An aspartate at the end of a run of three acidic loop residues marks this site on a nuclear transport factor 2 family protein from Microbacterium. All structures and binding effects described here are computed predictions rather than laboratory measurements.

The target sequence is: MQMGSLFADAYLAEIINERDAARRRAAIHRLIHPDIRHMSFDRLVHGREAFELRVNELVAPMTPRMRVSLRGEPEAVDNTVFFRWQMSEDDPVPLAKGGAFVVLDEGMATWFYATATLTSPVDPSLPRADRGG

The starting binder, a nanobody, is: QVQLVESGGGLVQAGGSLRLSCAASGFTFSRYEMAWYRQAPGKEREWVAAIYHDGSTTRYADSVKGRFTISRDNAKNTVYLQMNSLKPEDTAVYYCNVKIYDRSGILYSYWGQGTQVTVSA

Co-folded model of the target and the binder:
Amino acid sequence: MQMGSLFADAYLAEIINERDAARRRAAIHRLIHPDIRHMSFDRLVHGREAFELRVNELVAPMTPRMRVSLRGEPEAVDNTVFFRWQMSEDDPVPLAKGGAFVVLDEGMATWFYATATLTSPVDPSLPRADRGG
Amino acid sequence: QVQLVESGGGLVQAGGSLRLSCAASGFTFSRYEMAWYRQAPGKEREWVAAIYHDGSTTRYADSVKGRFTISRDNAKNTVYLQMNSLKPEDTAVYYCNVKIYDRSGILYSYWGQGTQVTVSA
Repeated sequence: MQMGSLFADAYLAEIINERDAARRRAAIHRLIHPDIRHMSFDRLVHGREAFELRVNELVAPMTPRMRVSLRGEPEAVDNTVFFRWQMSEDDPVPLAKGGAFVVLDEGMATWFYATATLTSPVDPSLPRADRGG
Repeated sequence: QVQLVESGGGLVQAGGSLRLSCAASGFTFSRYEMAWYRQAPGKEREWVAAIYHDGSTTRYADSVKGRFTISRDNAKNTVYLQMNSLKPEDTAVYYCNVKIYDRSGILYSYWGQGTQVTVSA
């Protein structure tokens, strides 16, 4: 049984795609090490609390029909795993694609590096003071 | 400030046609894919069609393929939805949409106020 593949599946299903805040928090406590360092885009967060807030930011705009799924099989070596993902809705073209490199300790993520390729250009000026109107 | 304004809705008999327009401002329109969604009373908003930033590729929900055509005019910052062979099931409020990421990876979804399309039997 590959610990890395189990982590990738559980992370996407129980943390990213989970809509219930209490169930997501429980999964974070099971899958994410207290000393987690998570790097994505322009953010580095340290610790479970900061990680949970970061995940809440990332998933809050997801509609009920949006889903993040694996692209291909995870690749595990020792206590590390690399996996590719995509975010989709009903449109056959994904909204985003990316990858994650994760270091595990006893099945919990301690270092998590994520990359993404977005289908829309990033606009650093949006959303300014007028966010959400 | 991102703004999307739909127009062109109305009442039409089954088999009829309507053309919707969406005027966009507050962002560089020609860089972004645009989409149409619709929402019938008591139902969730559903995706209808999308068009690449340069107009080169269009995509449609199965329920509207062959009847609806999305297009855009980047010089006018406008996206269109030509709706032909309308059915009562097409009755909904139609929304124009753009999705934009900020530099921290947060997805922002912008919507117009919508335009009502009602198709009578």

Numbering runs sequentially along each chain, without an antibody scheme. That aspartate, target Asp91, forms a salt bridge with binder Arg59, while the binder's framework residues Tyr37 and Trp47 rest against the same loop. The binder's CDR3 loop reaches target Arg54, Met66, Leu95, Leu118 and Leu126. Each candidate is made from, and compared with, the best design so far, called the parent.

If the binder carried D102E/G105R, would its binding get stronger? No, it is predicted to weaken greatly. In the parent's CDR3, Asp102 grazes target Val122, Asp123, Leu126 and Pro127, while Gly105 brushes target Phe41 and Leu58. The candidate has no reliable pose. Arginine may not fit where glycine does, but the two changes cannot be separated.

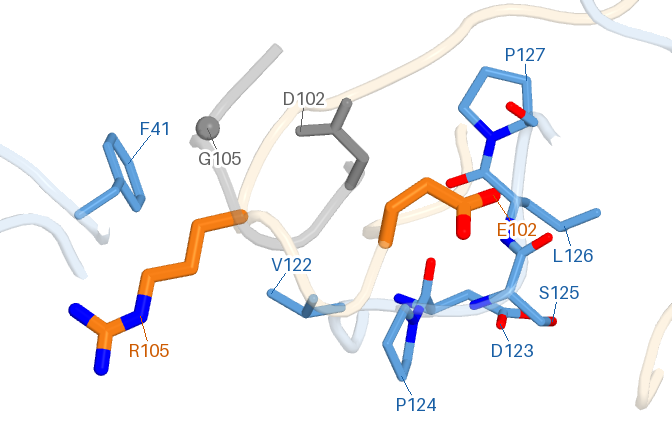
D102E/G105R is laid onto the parent's pose near target Phe41, Asp123 and Leu126, with old side chains gray, new ones orange and target residues blue. Dashes in these pictures mark polar contacts in a single prediction; some don't hold up in repeat predictions, and the text doesn't count them.

Does R59N/I106N improve, impair or maintain binding? It likely impairs it severely, according to the prediction. Arg59 in CDR2 pairs with target Asp91 and touches Val93, and Ile106 in CDR3 lies against target Glu57. No dependable complex emerges, perhaps because asparagine supplies neither arginine's charge nor isoleucine's nonpolar surface.

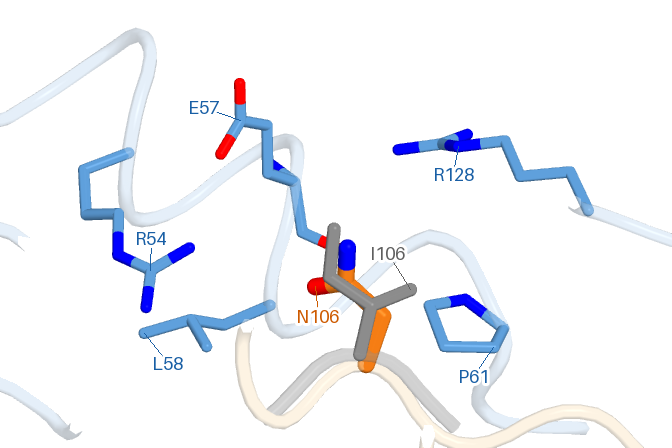
I106N is shown with target Arg54, Glu57, Leu58 and Pro61.

Tighter or looser binding after Y101V/Y108K? Much looser, as modelled. In CDR3, Tyr101 covers target Leu118 and hydrogen-bonds to the backbones of target Leu95 and Asp123, whereas Tyr108 only skims target Pro127. The candidate's placement is uncertain, but valine is plausibly too short to fill the space left at 101.

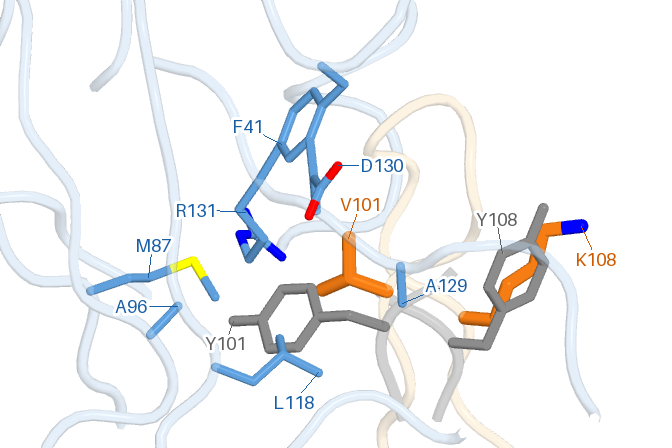
Y101V/Y108K is shown with target Phe41, Met87 and Leu118.

Can the R59K/Y108L variant out-bind the parent? No, it is predicted to fall far short, with no trustworthy pose. Lysine keeps the positive charge facing target Asp91, but may lack the reach and hydrogen-bonding geometry of arginine. Losing the binder's aromatic ring near target Pro127 could also matter.

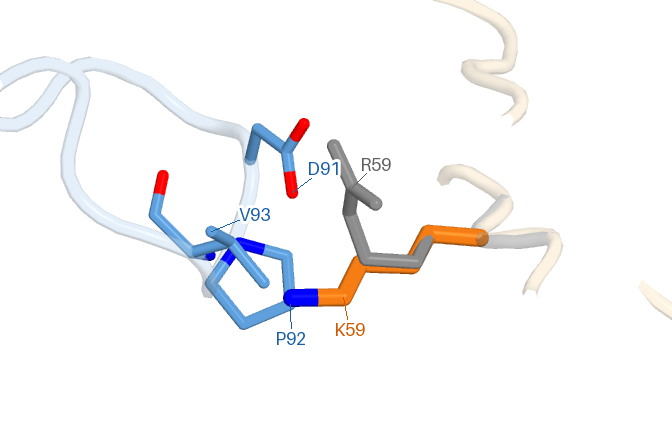
R59K is laid onto the parent's pose beside target Asp91, Pro92 and Val93.

What verdict describes the predicted binding consequence of S104R/Y110K? Decline, and a large one. In CDR3, Ser104 hydrogen-bonds through its backbone to target Arg54, and Tyr110 lightly meets target Leu126. The candidate cannot be placed with confidence. An arginine so near target Arg54 might be crowded or repelled, although the lysine may contribute too.

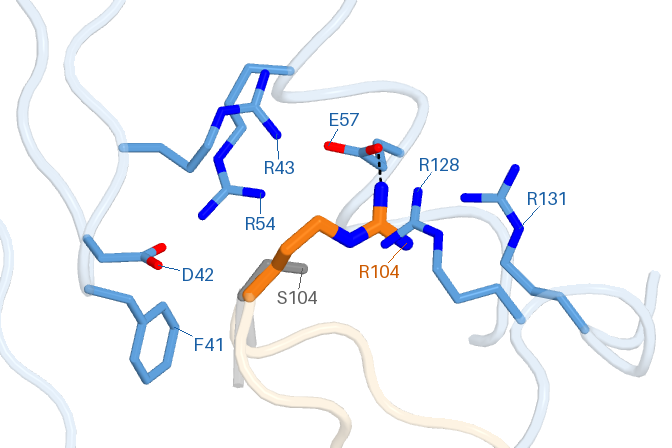
S104R is shown with target Asp42, Arg43, Arg54 and Glu57.

True or false: would I100L/D102S boost affinity? True, predicted affinity goes up. In CDR3, Leu100 rests on target Leu126 as isoleucine does, and Ser102 keeps light contact with target Val122, Asp123 and Leu126. Removing a negative charge near target Asp123 may help, or leucine may fit more comfortably. Both changes carry forward into the new parent.

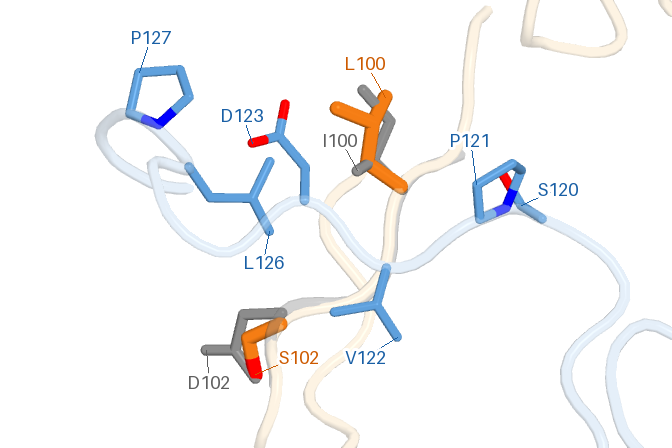
I100L/D102S is shown with target Val122, Asp123, Leu126 and Pro127.

If the binder carried R31L/E33V, would its binding get stronger? No, it is expected to weaken sharply. In CDR1, Leu31 settles against target Pro121, which arginine only grazes. Val33 removes a negative charge near target Asp91 and makes a backbone hydrogen bond to target Ser120. Binder Tyr32, Tyr52 and Lys99 also gain contacts, although Lys99 loses its own backbone bond to that serine. These mostly favorable contacts do not explain the drop.

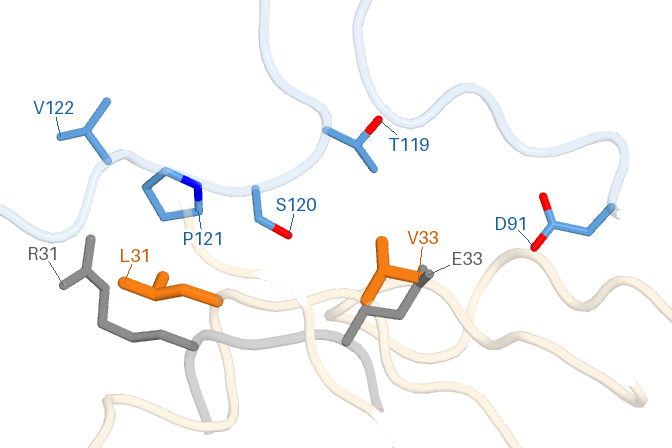
R31L/E33V is shown with target Asp91, Ser120 and Pro121.

Does S104T/Y110K improve, impair or maintain binding? The prediction is heavy impairment. Thr104 keeps serine's contacts with target Arg43 and Arg54, and binder Arg103 gains a salt bridge to target Asp42. Lys110, however, loses tyrosine's faint touch on target Leu126. Both candidates carrying Y110K fare badly, which suggests that the tyrosine may support the binder's loop, though neither isolates it.

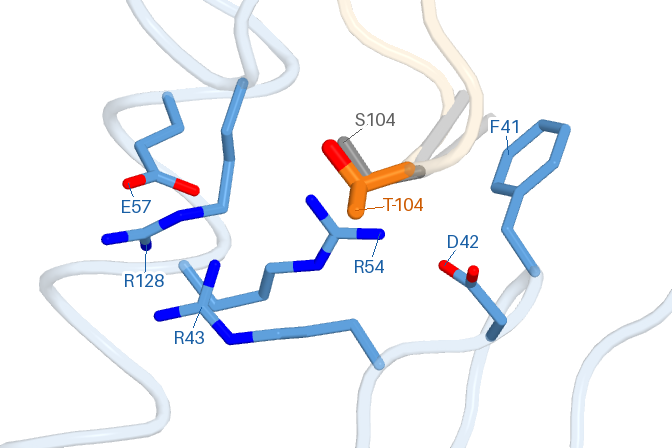
S104T is shown with target Asp42, Arg43 and Arg54.

Tighter or looser binding after E33I/Y101W? Far looser, by prediction. Ile33 sheds the charge near target Asp91 but makes only glancing contacts. Trp101 retains target Leu118 and the backbone bond to Asp123, and reaches target Met87 and Val122, but gives up Ser120 and the bond to Leu95. Binder Arg59 loses its salt bridge, and binder Lys99 its bond to target Ser120. The larger ring may shift the whole interface.

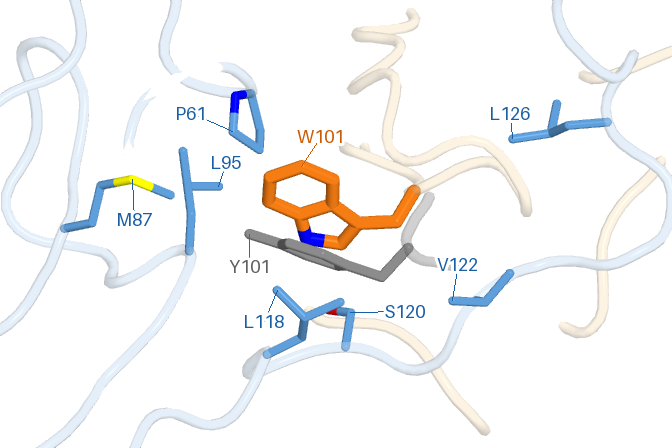
Y101W is shown with target Met87, Leu95, Leu118 and Val122.

Can the A50S/L107I variant out-bind the parent? No, its computed binding falls far short. Ala50 in CDR2 just reaches target Asp91, and Leu107 in CDR3 nestles against target Pro61 and Met66. Modest as both changes look, no convincing pose remains. Isoleucine branches closer to the backbone and may suit that nonpolar patch poorly.

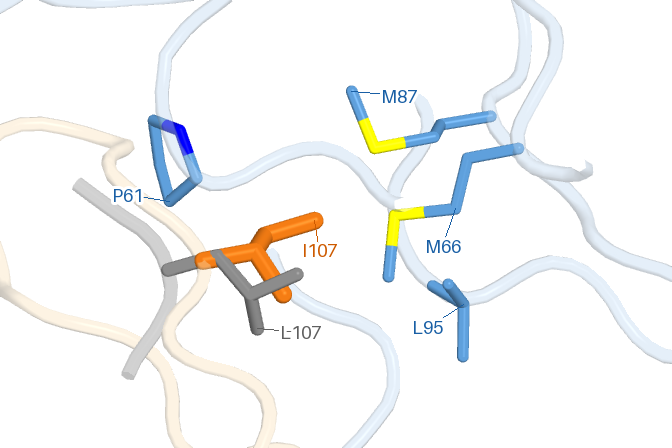
L107I is shown with target Pro61, Met66, Met87 and Leu95.

What verdict describes the predicted binding consequence of A50H/S109Y? Decline, by a wide margin. Binder Ala50 sits at the edge of target Asp91, and Ser109 in CDR3 has no stable target partner. Both replacements add bulky rings, so crowding is plausible, but there is no reliable pose to show it.

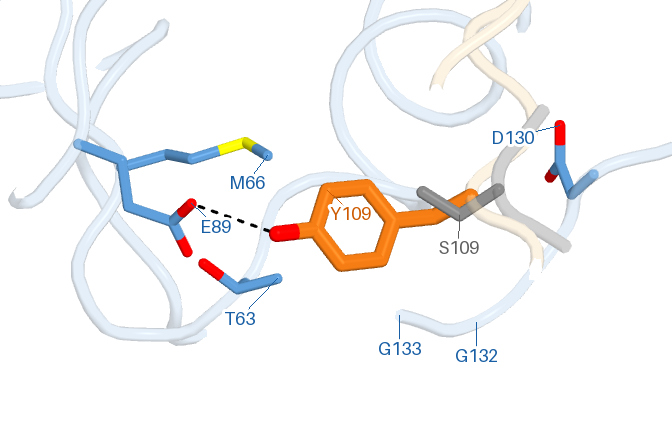
S109Y is shown with target Thr63, Met66 and Glu89.

True or false: would Y32R/G105K boost affinity? False; predicted affinity drops steeply, and the binding arrangement becomes uncertain. Tyr32 in CDR1 lies against target Pro121, a ring-on-ring contact that arginine may imitate poorly. Lysine also puts a long, charged side chain where binder Gly105 approaches nonpolar target Phe41 and Leu58.

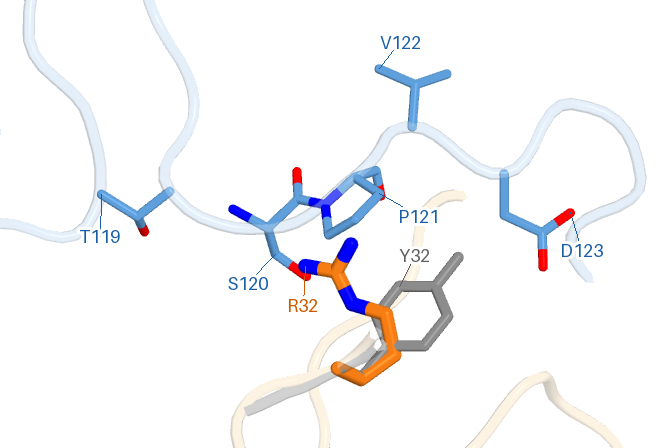
Y32R is laid onto the parent's pose near target Ser120, Pro121 and Val122.

If the binder carried Y101F/S109N, would its binding get stronger? Yes, it is predicted to strengthen. Phe101 lacks the hydroxyl that bonds to target Leu95, yet keeps target Leu118 and the backbone bond to Asp123, suggesting that the ring matters more. Asn109 now brushes target Thr63 and Met66. Binder Lys99 trades its bond to target Ser120 for contact with target Met66, and binder Ser104 gains a hydrogen bond to target Asp42. Neither change earns the credit alone, and both enter the new parent.

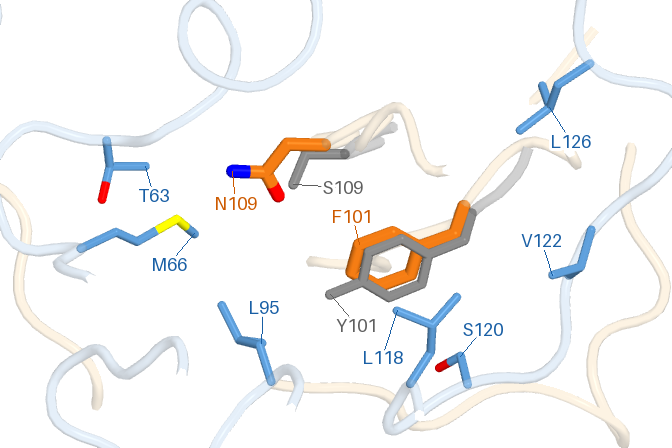
Y101F/S109N is shown with target Thr63, Met66, Leu95 and Leu118.

On this parent, does R31L/E33V improve, impair or maintain binding? It likely impairs it, as computed. Leu31 touches target Asp123 as well as Pro121, and Val33 again swaps the charge near target Asp91 for a backbone bond to Ser120. Binder Tyr52 gains target Val93 and Thr119. Binder Tyr32 leaves target Pro121 to bond with the backbone of Asp123, and binder Arg103 loses target Val122. The lost packing may outweigh the gains.

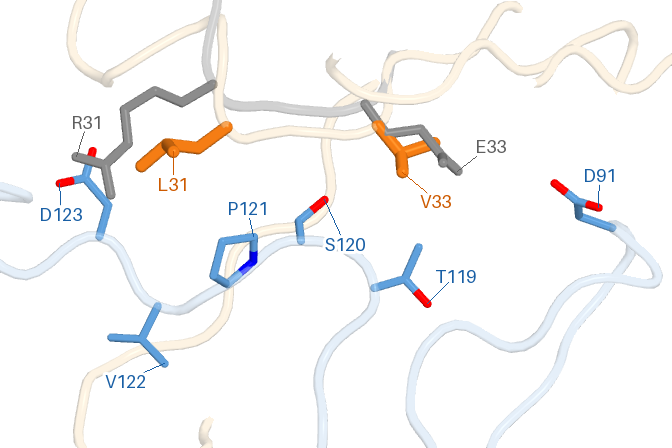
R31L/E33V is shown with target Asp91, Ser120, Pro121 and Asp123.

Tighter or looser binding after A50V/G105P? Much looser is the prediction, with no settled pose. Valine enlarges binder Ala50 beside target Asp91, while proline stiffens CDR3 near target Phe41 and Leu58. Arginine, lysine and proline at 105 all accompany large losses, so the loop may need glycine's smallness or flexibility.

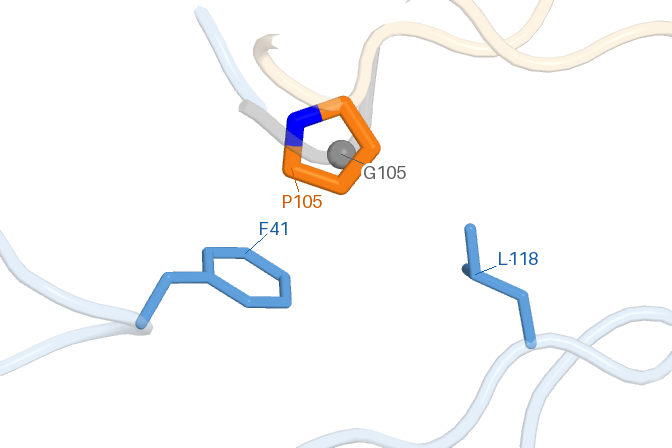
G105P is shown with target Phe41 and Leu118.

Can the Y52L/R103I variant out-bind the parent? No, it is modelled as far weaker. Leu52 in CDR2 loses tyrosine's slight contact with target Thr119. Ile103 in CDR3 keeps target Val122, drops Pro124 and rests against target Arg128, where arginine faces a like charge. Relieving that repulsion is apparently not enough, and the contacts leave the size of the loss unexplained.

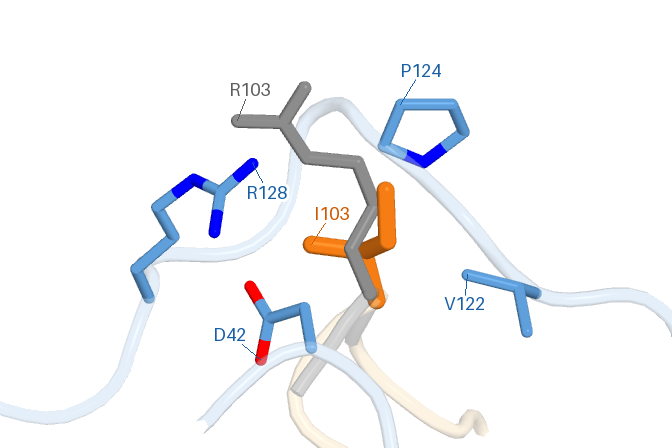
R103I is shown with target Asp42, Val122, Pro124 and Arg128.

The best design overall carries I100L/Y101F/D102S/S109N. Its modelled interface is confident, and it is predicted to bind far better than the start.

Its sequence is: QVQLVESGGGLVQAGGSLRLSCAASGFTFSRYEMAWYRQAPGKEREWVAAIYHDGSTTRYADSVKGRFTISRDNAKNTVYLQMNSLKPEDTAVYYCNVKLFSRSGILYNYWGQGTQVTVSA

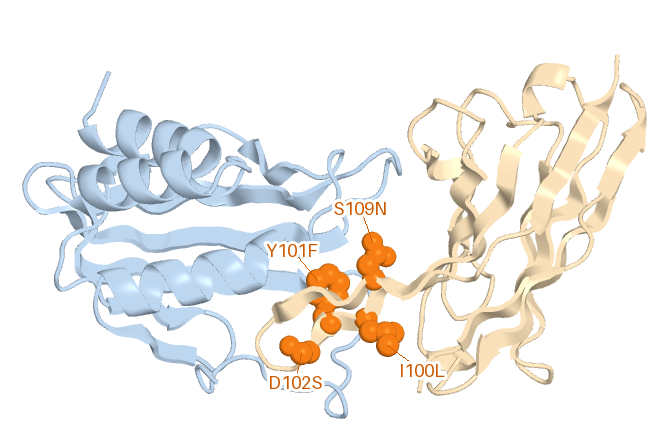
The whole final complex shows the target in pale blue and the binder in pale orange, with side chains that differ from the start as orange spheres.

The predictions favor a CDR3 that meets the target's nonpolar surface with well-sized side chains: Leu100 on target Leu126, Phe101 on target Leu118, and Leu107 on target Pro61 and Met66. Between these, they favor a small neutral residue at binder position 102, serine at 104 facing target Asp42 and Arg54, and glycine at 105, with asparagine nearby at 109. At the target's acidic loop, they favor binder Arg59 paired with Asp91, alongside the untested binder residues Tyr37 and Trp47. Binder Tyr32 covers target Pro121.

Because every change comes paired with another, advice about single positions is inference. The predictions discourage replacing binder Arg59, Gly105 or the tyrosines at 32, 52, 108 and 110, enlarging Ala50, and putting valine or tryptophan at 101. They also discourage making binder Arg31, Glu33 or Arg103 nonpolar, even where that removes an apparent charge conflict.